Design review: a 91-residue minibinder against an archaeal ArnR1-like winged helix-turn-helix domain

The target is an ArnR1-like winged helix-turn-helix domain-containing protein from Archaea, a member of a fold family best known for binding DNA. All structures and binding outcomes here are computed predictions, and nothing has been measured.

Target sequence: MVRKDYRSHVGVILRILEVIASQNSTGVTKIIRDANLAYNRAKTYLNRLEQRGYIERIEQGRSKPYRLTEKGREFLKVLRWAEGFFDSLGFPL
Starting design: DDDDDDDDEDDDGMLKILKKAFKFMRKQKKPLKKNPSPKALRAIKNAFQDLIFYFLFGELDDPDEDEIEEGFKDKLKRFIKLVKKVAKKSN

This is the structural model for those sequences.
Amino acid sequence: MVRKDYRSHVGVILRILEVIASQNSTGVTKIIRDANLAYNRAKTYLNRLEQRGYIERIEQGRSKPYRLTEKGREFLKVLRWAEGFFDSLGFPL
Amino acid sequence: DDDDDDDDEDDDGMLKILKKAFKFMRKQKKPLKKNPSPKALRAIKNAFQDLIFYFLFGELDDPDEDEIEEGFKDKLKRFIKLVKKVAKKSN
């Protein structure tokens, strides 16, 4: 990054959801790495997204990866639409 | 309200409201792309970010879910008014 991490909350949320959506299930380590987040920040967003029912943890062996719920897919659609909207105006999230 | 199925997706009413609002916002893209003030567009972006943050986290010092939903509706209404105002000036 050219400067300190000043990404908006929405931009971070969108990236987290995209990383999770890119696979059938996604572990926290991959989410942190691919979304370029500090662990504590990632955990705050993941806990709230899970509490709201947008993502869920699944039991898969020893790891408990995340996957999107149907509500989570709808929320991701809204955020991707918003991303395109603001990109087209020259003000990316 | 119009033509909504309330059996199927009613477990997150605020998401439903947000989706309807963004269908409206789609129609504002062309007016907003005409000669827009960078300051006005930044204000719309900031208001959107505040809206989504409130949508997920609510007001941290008021855990009443009914009050959170009313607060979200108020923020959404203000956001829509801002978008309409800026889209009008972009004529």

The starting design lays two helices against the target. Helix 1 of the binder runs along a greasy strip made by target Phe75, Val78, Trp81, Phe85 and Leu89, with binder Lys19 in a salt bridge to target Glu74. Helix 2 places Ile44 and Phe48 against target Phe86, and Leu56 among target Ile13, Leu49, Tyr54 and Phe75. At the edges, binder Asp12 pairs with target Arg52, and binder Lys45 reaches the target's C-terminal tail, Phe91 to Leu93. Each round below changes the current best design, called the template.

1. Lys33→Gly/Leu41→Met. Lys33, late in helix 1, lightly brushes target Ser88 and Leu89; Leu41, early in helix 2, packs on target Phe91. The pair ranks about level with the template, which stays as it was. Gly33 keeps only a faint touch on Leu89, while Met41 holds Phe91 and adds Leu89. One greasy side chain replaces another at 41, which probably explains why little changes there.

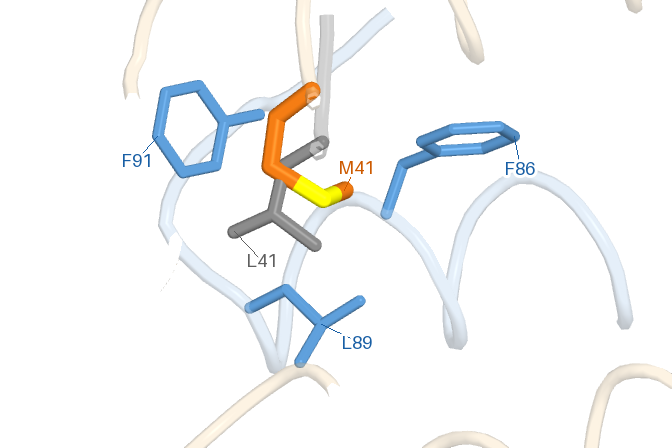
Close-up of Leu41→Met in the binder, with target Phe86, Leu89 and Phe91. Dashes in these pictures mark polar contacts in a single prediction; the discussion ignores those that don't recur across predictions.

2. Arg26→Val/Lys45→Glu/Phe55→Leu. In the template, Arg26 lies on target Trp81. Lys45 packs on target Phe86, Phe91 and Leu93 and hydrogen-bonds to the backbone of Pro92. Phe55 packs on target Tyr54 and Phe75. The predicted ranking hardly moves, and the template is kept. Val26 still covers Trp81, Glu45 loses Phe91 and the Pro92 bond, and Leu55 gives up Tyr54. The contacts do not explain why these losses cost so little.

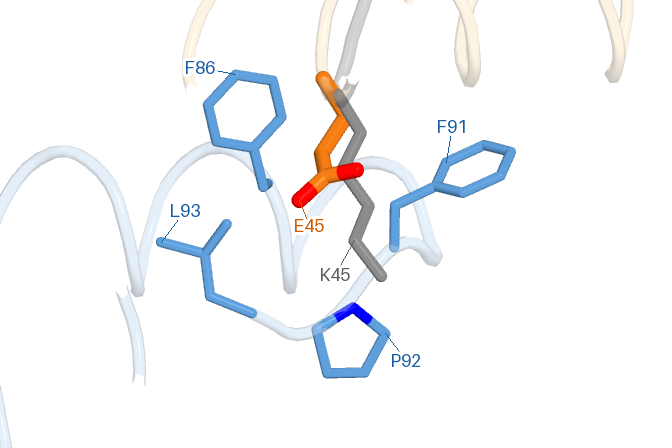
Close-up of Lys45→Glu in the binder, with target Phe86, Phe91, Pro92 and Leu93.

3. Ile44→Lys/Phe48→Leu. Both residues are in the middle of helix 2. Ile44 packs on target Phe86, and Phe48 fills a pocket formed by target Val10, Ala82, Phe86 and Leu93. This variant ranks far worse, so the template stands. The model finds no placement it trusts, leaving no new contacts to read. A plausible reason is the charge that Lys44 brings to a greasy surface, though the smaller Leu48 may share the blame.

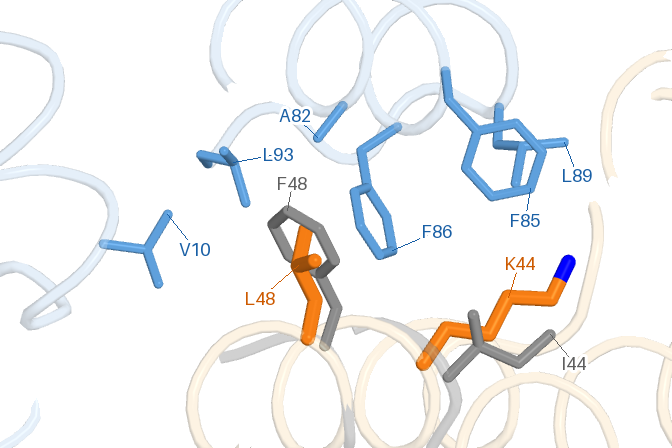
Close-up of Ile44→Lys and Phe48→Leu in the binder, with target Val10, Ala82, Phe85, Phe86, Leu89 and Leu93.

4. Asp12→Ser/Lys45→Met/Phe48→Leu. Asp12, in the loop before helix 1, forms a salt bridge with target Arg52, hydrogen-bonds to target Tyr54 and packs on target Lys71. Lys45 and Phe48 have the tail and pocket contacts already described. Predicted binding ranks worse, and the template is unchanged. Ser12 makes no lasting contact, Met45 keeps its packing but not the bond to Pro92, and Leu48 retains only Phe86. Lost charge pairing and lost bulk both fit the result, but the round cannot separate them.

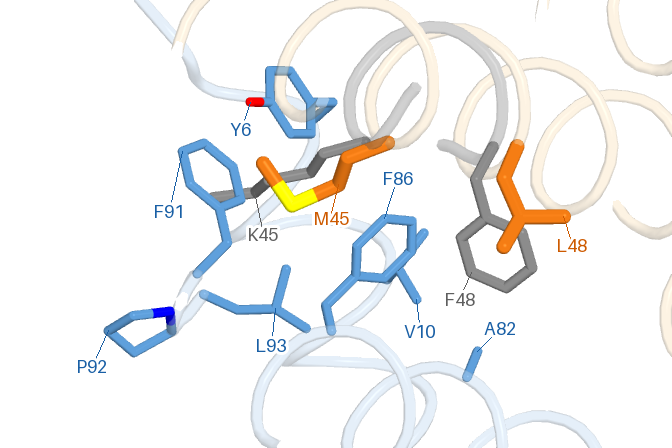
Close-up of Lys45→Met and Phe48→Leu in the binder, with target Tyr6, Val10, Ala82, Phe86, Phe91, Pro92 and Leu93.

5. Met25→Leu/Arg26→Lys/Phe57→Gly. Met25 packs on target Phe85 and Arg26 on target Trp81, both from helix 1. Phe57, at the end of helix 2, covers target Thr44, Tyr45 and Arg48. The variant ranks about the same, so the template carries on. Leu25 touches both Phe85 and Phe86, Lys26 slips off Trp81, and Gly57 barely meets Arg48. New backbone hydrogen bonds from binder Gly58 and Leu60 to Arg48 may offset the lost aromatic ring.

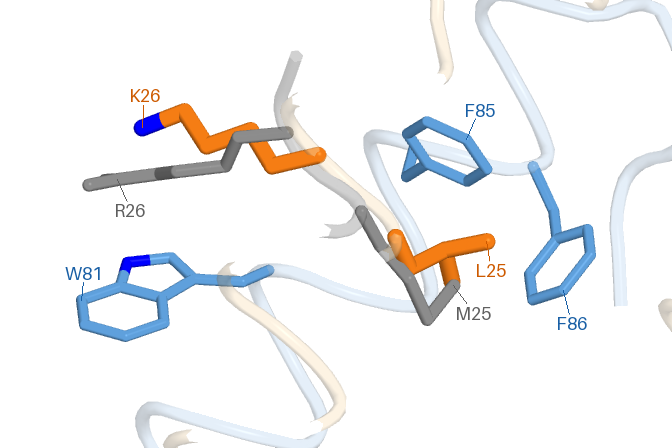
Close-up of Met25→Leu and Arg26→Lys in the binder, with target Trp81, Phe85 and Phe86.

6. Met25→Glu/Ile44→Lys/Phe48→Tyr. All three old side chains are greasy: Met25 sits on target Phe85, Ile44 on target Phe86, and Phe48 in the pocket of Val10, Ala82, Phe86 and Leu93. Far worse is where this one ranks, and the template remains. No reliable pose comes out of the modelling. Two charges and a hydroxyl entering a nonpolar surface are the likely trouble, with no way to apportion it.

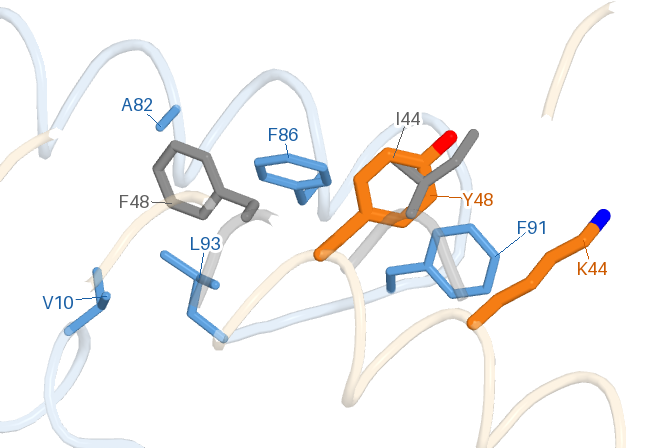
Close-up of Ile44→Lys and Phe48→Tyr in the binder, with target Val10, Ala82, Phe86, Phe91 and Leu93.

7. Met14→Trp/Pro38→Phe/Ile52→Gly. Met14, at the start of helix 1, grazes target Arg52, and Pro38, at the start of helix 2, grazes target Phe91. Ile52, well inside helix 2, packs on target Val10 and Leu79. The trio ranks far worse; the template is retained. Again the predicted complex is too uncertain to interpret. Gly52 removes a whole greasy side chain and tends to loosen a helix, which may contribute, but the two bulky newcomers are not cleared.

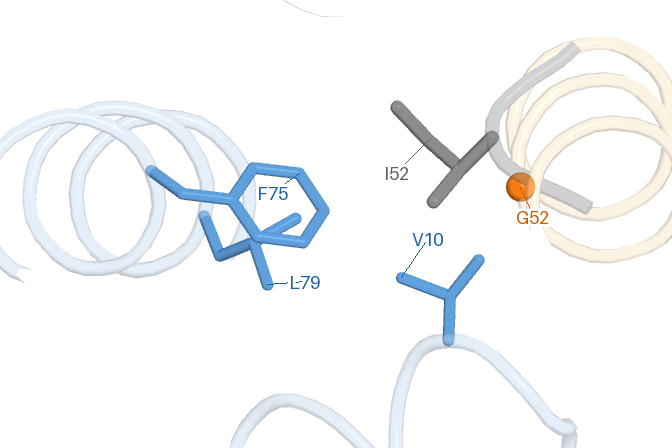
Close-up of Ile52→Gly in the binder, with target Val10, Phe75 and Leu79.

8. Met14→Tyr/Phe22→Ile/Lys45→Arg. Met14 only grazes target Arg52. Phe22, in the middle of helix 1, packs on target Val78 and Trp81, and Lys45 holds the tail through Phe86, Phe91, Leu93 and the backbone of Pro92. This combination ranks better and becomes the template. Tyr14 has no steady contact, Ile22 still covers Val78 and Trp81, and Arg45 repeats every contact of the lysine. The key chemistry is preserved rather than altered, so the contacts do not show which mutation helps.

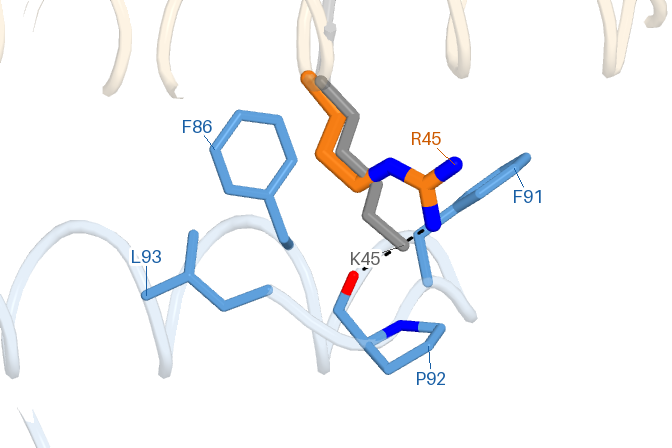
Close-up of Lys45→Arg in the binder, with target Phe86, Phe91, Pro92 and Leu93.

9. Asp2→Leu/Leu15→Phe/Met25→Leu. Asp2 lies in the N-terminal loop and touches nothing. Leu15, near the start of helix 1, packs on target Phe75, and Met25 on target Phe85 and Phe86. The result ranks level with the new template, which stays. Leu2 now reaches Val78 and Trp81, Phe15 spreads over Glu74, Phe75 and Val78, and Leu25 adds Trp81. Binder Leu18 and Lys19 meanwhile lose packing on Val78, so the gains may simply be paid for nearby.

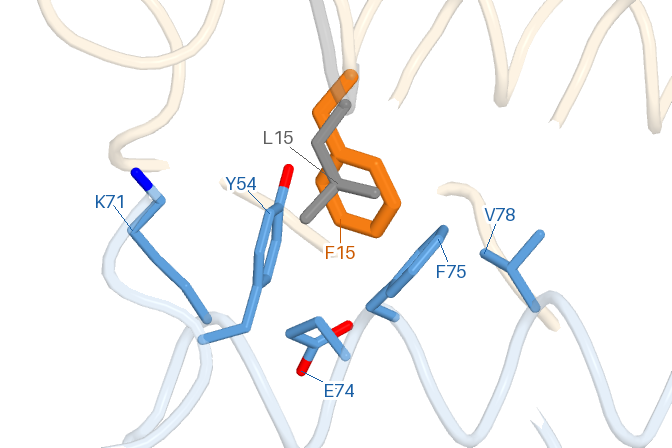
Close-up of Leu15→Phe in the binder, with target Tyr54, Lys71, Glu74, Phe75 and Val78.

10. Phe53→Ala/Phe55→Leu/Leu56→Pro. These neighbors are in the last part of helix 2. Phe53 packs on target His9, Phe55 on target Tyr54 and Phe75, and Leu56 on target Ile13, Arg48, Leu49, Arg52 and Tyr54, with backbone hydrogen bonds to both arginines. The variant ranks worse and the template holds. Ala53 and Pro56 keep only light contacts, and Leu55 loses Tyr54. Proline cannot supply a backbone N–H and disturbs helices, a probable part of the cost.

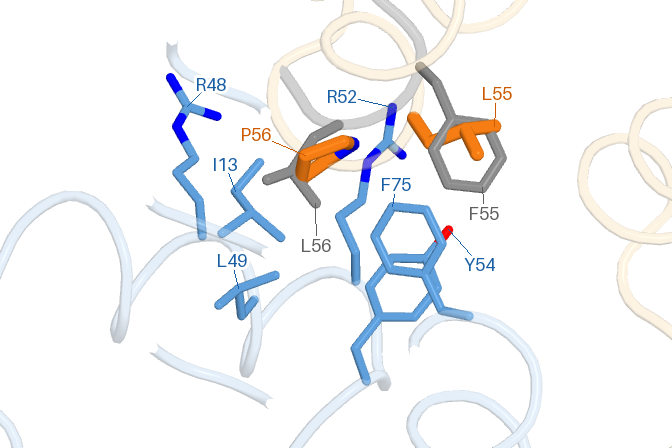
Close-up of Phe55→Leu and Leu56→Pro in the binder, with target Ile13, Arg48, Leu49, Arg52, Tyr54 and Phe75.

11. Leu18→Lys/Ile44→Gly/Asp50→Ser. Leu18 of helix 1 packs on target Val78, Ile44 of helix 2 packs on target Phe86, and Asp50 merely skims target His9. It ranks far worse, leaving the template in place. The model has no trustworthy pose to offer. Two greasy anchors go at once, one to a charge and one to a bare glycine, which is the likeliest reason.

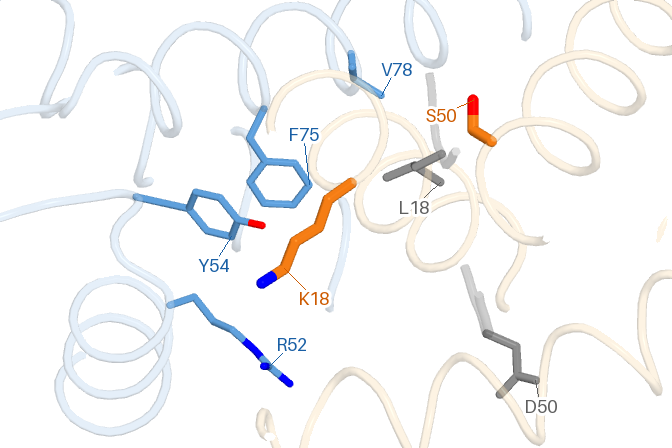
Close-up of Leu18→Lys and Asp50→Ser, with the variant laid onto the earlier design's pose and target Arg52, Tyr54, Phe75 and Val78 drawn.

12. Lys29→Ile/Leu41→Asn. Lys29, in the later half of helix 1, lies against target Phe85; Leu41 packs on target Phe91. The pair ranks better and is carried forward as the template. Ile29 covers Leu89 as well as Phe85, Asn41 touches both Leu89 and Phe91, and the Lys33 side chain now hydrogen-bonds to the backbone of target Ser88. A greasy residue suits the surface beside Phe85 and Leu89, which probably helps, though the share due to Asn41 is unknown.

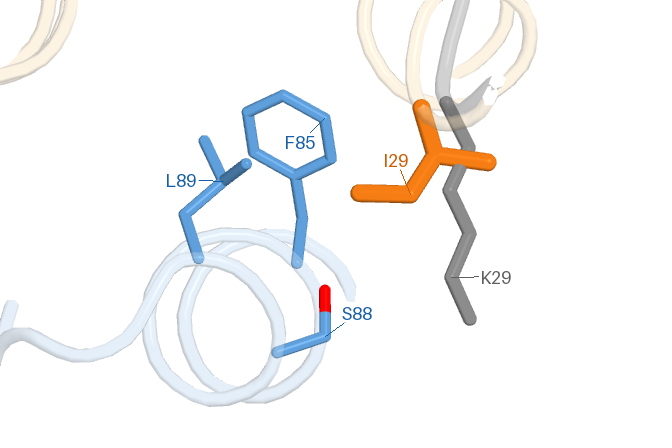
Close-up of Lys29→Ile in the binder, with target Phe85, Ser88 and Leu89.

13. Asp7→Ser/Phe53→Asn. Asp7 sits in the N-terminal loop, clear of the target, while Phe53 packs on target His9. Predicted binding ranks worse, and the template is kept. Ser7 stays clear of the target and Asn53 still packs on His9. Asparagine is smaller and more polar than phenylalanine, so a weaker contact there is a reasonable guess, although the contact list itself barely shows it.

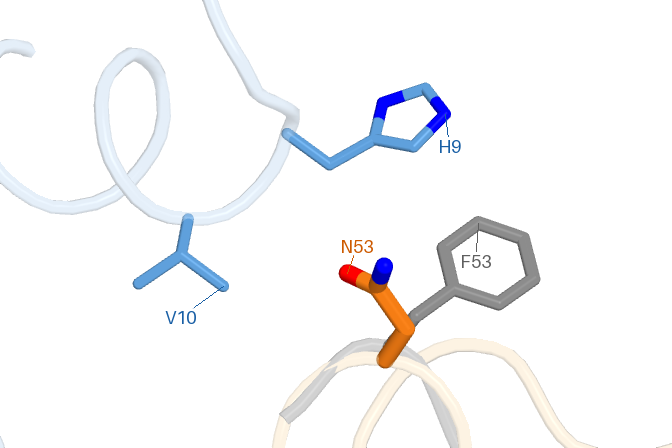
Close-up of Phe53→Asn in the binder, with target His9 and Val10.

14. Ile22→Met/Arg26→Phe/Phe55→Tyr. Ile22 packs on target Val78, Trp81 and Ala82, Arg26 on target Trp81 and Phe85, and Phe55 on target Tyr54 and Phe75. Together the mutations rank worse than the template, which remains. Met22 drops Val78, Phe26 keeps both its partners, and Tyr55 trades Phe75 for Arg52 and a hydrogen bond to Tyr54. Lost greasy packing on Val78 and Phe75 may outweigh the new polar bond.

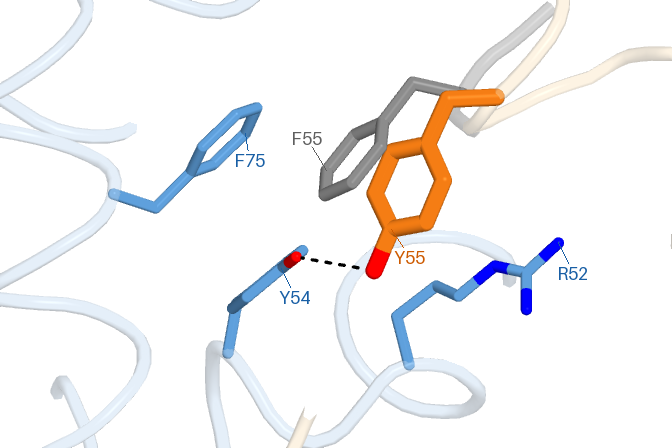
Close-up of Phe55→Tyr in the binder, with target Arg52, Tyr54 and Phe75.

15. Asp7→Gln/Tyr14→Met/Lys19→Pro. Asp7 has no target contact and Tyr14 only brushes target Arg52. Lys19, in helix 1, forms the salt bridge with target Glu74 and packs on target Val78 and Trp81. The variant ranks worse, so the template does not change. None of the three new residues holds a steady contact. Proline has no charge to offer Glu74 and fits poorly inside a helix, which makes it the leading suspect, but not a proven one.

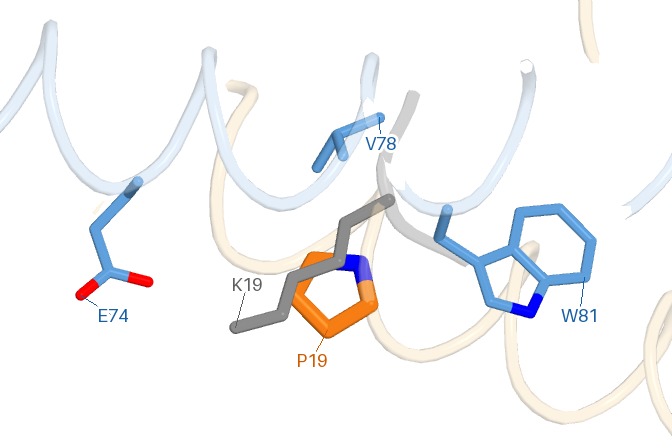
Close-up of Lys19→Pro in the binder, with target Glu74, Val78 and Trp81.

16. Arg26→Asn/Lys33→Leu/Arg45→Lys. Arg26 packs on target Trp81 and Phe85, the Lys33 side chain bonds to the backbone of Ser88, and Arg45 packs on target Phe86 and Phe91 while bonding to the backbone of Pro92. This set ranks worse; the template stays. Asn26 swaps its packing for a hydrogen bond to the Trp81 backbone, Leu33 packs on Phe85 and Leu89, and Lys45 keeps the arginine's contacts and adds Leu93. Position 45 looks well served either way, so the smaller Asn26 or the lost Ser88 bond may matter more.

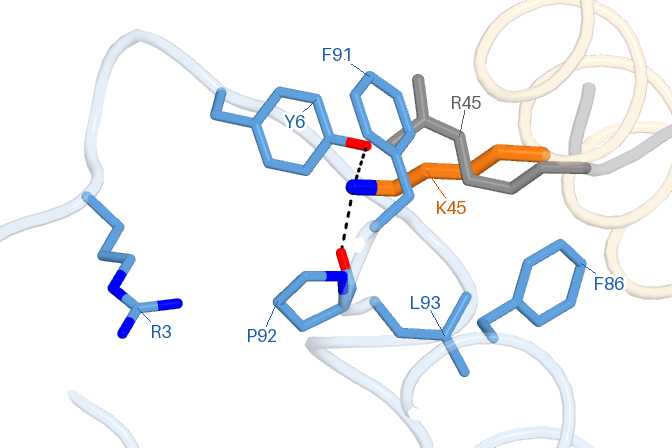
Close-up of Arg45→Lys in the binder, with target Arg3, Tyr6, Phe86, Phe91, Pro92 and Leu93.

17. Ile22→Val/Arg42→Lys/Asn46→Asp. Ile22 packs on target Val78, Trp81 and Ala82. Arg42, early in helix 2, grazes target Phe91, and Asn46 faces away from any target contact. The variant ranks better and takes over as the template. Val22 keeps all three partners, Lys42 now packs on Phe91, and Asp46 still touches nothing. These shifts are small, and the contacts do not settle where the gain comes from.

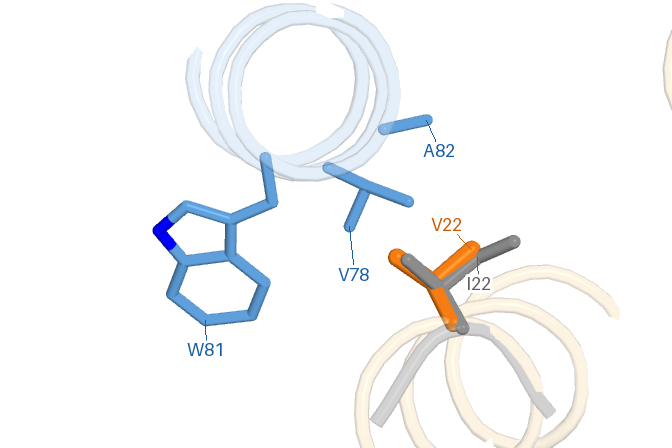
Close-up of Ile22→Val in the binder, with target Val78, Trp81 and Ala82.

18. Leu15→Phe/Pro36→Lys/Asp62→Pro. Leu15 packs on target Glu74 and Phe75; Pro36 and Asp62, both in loops, touch nothing. The predicted ranking is worse, and the template is left alone. Phe15 reaches more of the target, adding Tyr54 and Lys71, while binder Asp12 loses Lys71 and binder Leu18 and Lys19 lose Val78. The larger ring may crowd its neighbors, but effects of the loop changes cannot be excluded.

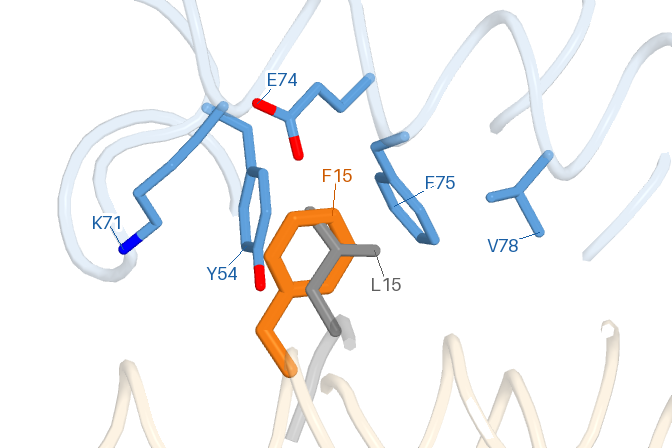
Close-up of Leu15→Phe in the binder, with target Tyr54, Lys71, Glu74, Phe75 and Val78.

19. Asp11→Met/Val22→Ala/Lys33→Gly. Asp11, in the loop before helix 1, skims target Lys71. Val22 packs on target Val78, Trp81 and Ala82, and the Lys33 side chain holds the backbone of Ser88. The outcome ranks far worse, and the template stands. Met11 packs on Glu74, but Ala22 barely touches Val78 and Gly33 touches nothing. Alanine is probably too small to cover Trp81, with the lost Ser88 bond a possible second cost.

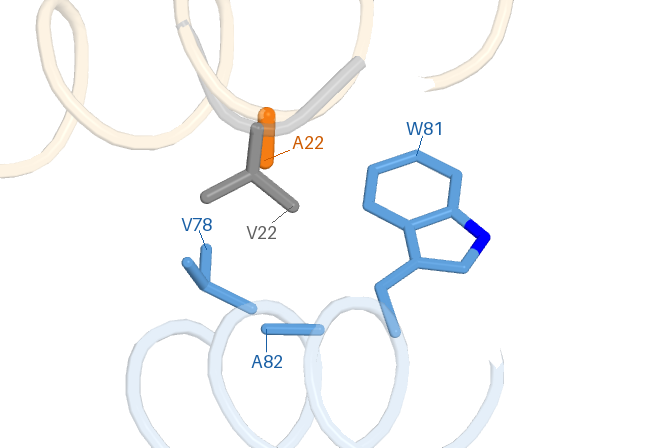
Close-up of Val22→Ala in the binder, with target Val78, Trp81 and Ala82.

The overall best is therefore the design from round 17, predicted to rank far better than the start. It carries Met14→Tyr/Phe22→Val/Lys29→Ile/Leu41→Asn/Arg42→Lys/Lys45→Arg/Asn46→Asp, and its interface is modelled with confidence.

Final design: DDDDDDDDEDDDGYLKILKKAVKFMRKQIKPLKKNPSPKANKAIRDAFQDLIFYFLFGELDDPDEDEIEEGFKDKLKRFIKLVKKVAKKSN

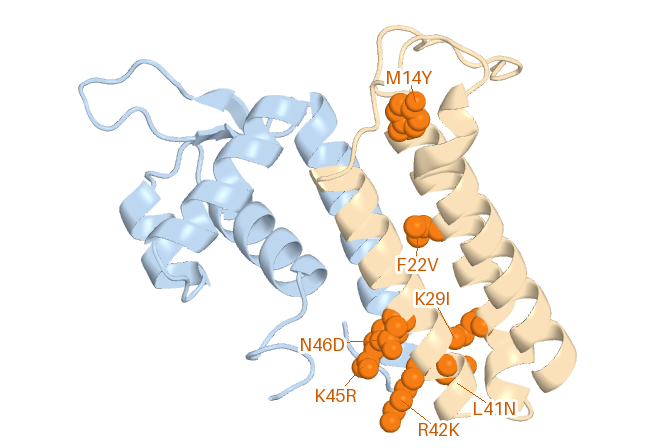
The whole final complex, with the target in pale blue, the binder in pale orange, and side chains that differ from the start shown as orange spheres.

What this target wants from a binder

The predictions favor two helices that keep an unbroken greasy face on the target. On helix 2, binder positions 44 and 48 are central. Ile44 suits target Phe86, and every variant with Lys or Gly there ranks far worse. Phe48 suits the pocket around Ala82, Phe86 and Leu93, and every variant with Leu or Tyr there loses ground. Other mutations came along each time, so the size of each effect is uncertain. Ile52, Phe53 and Leu56 also look worth keeping, on similarly shared evidence.

On helix 1, position 22 seems to want a mid-sized greasy side chain against target Val78, Trp81 and Ala82. Ile and Val appear in variants that rank better, Met in one that ranks worse, and Ala in one that ranks far worse. Leu18 and Ile29 extend this strip, and position 25 accepts Met or Leu.

Charge belongs at the rim. Lys19 faces target Glu74, Asp12 faces Arg52 and Tyr54, and a long, positively charged residue at 45 can reach the backbone of Pro92, though Glu45 was tolerated once. Some places are forgiving: Phe57→Gly and Arg26→Val or Lys sit in variants that hold level.

The predictions advise against charges or glycine in the greasy core, proline within the helices, and adding bulk for its own sake. Phe15 gains contacts in both its rounds without ever ranking better.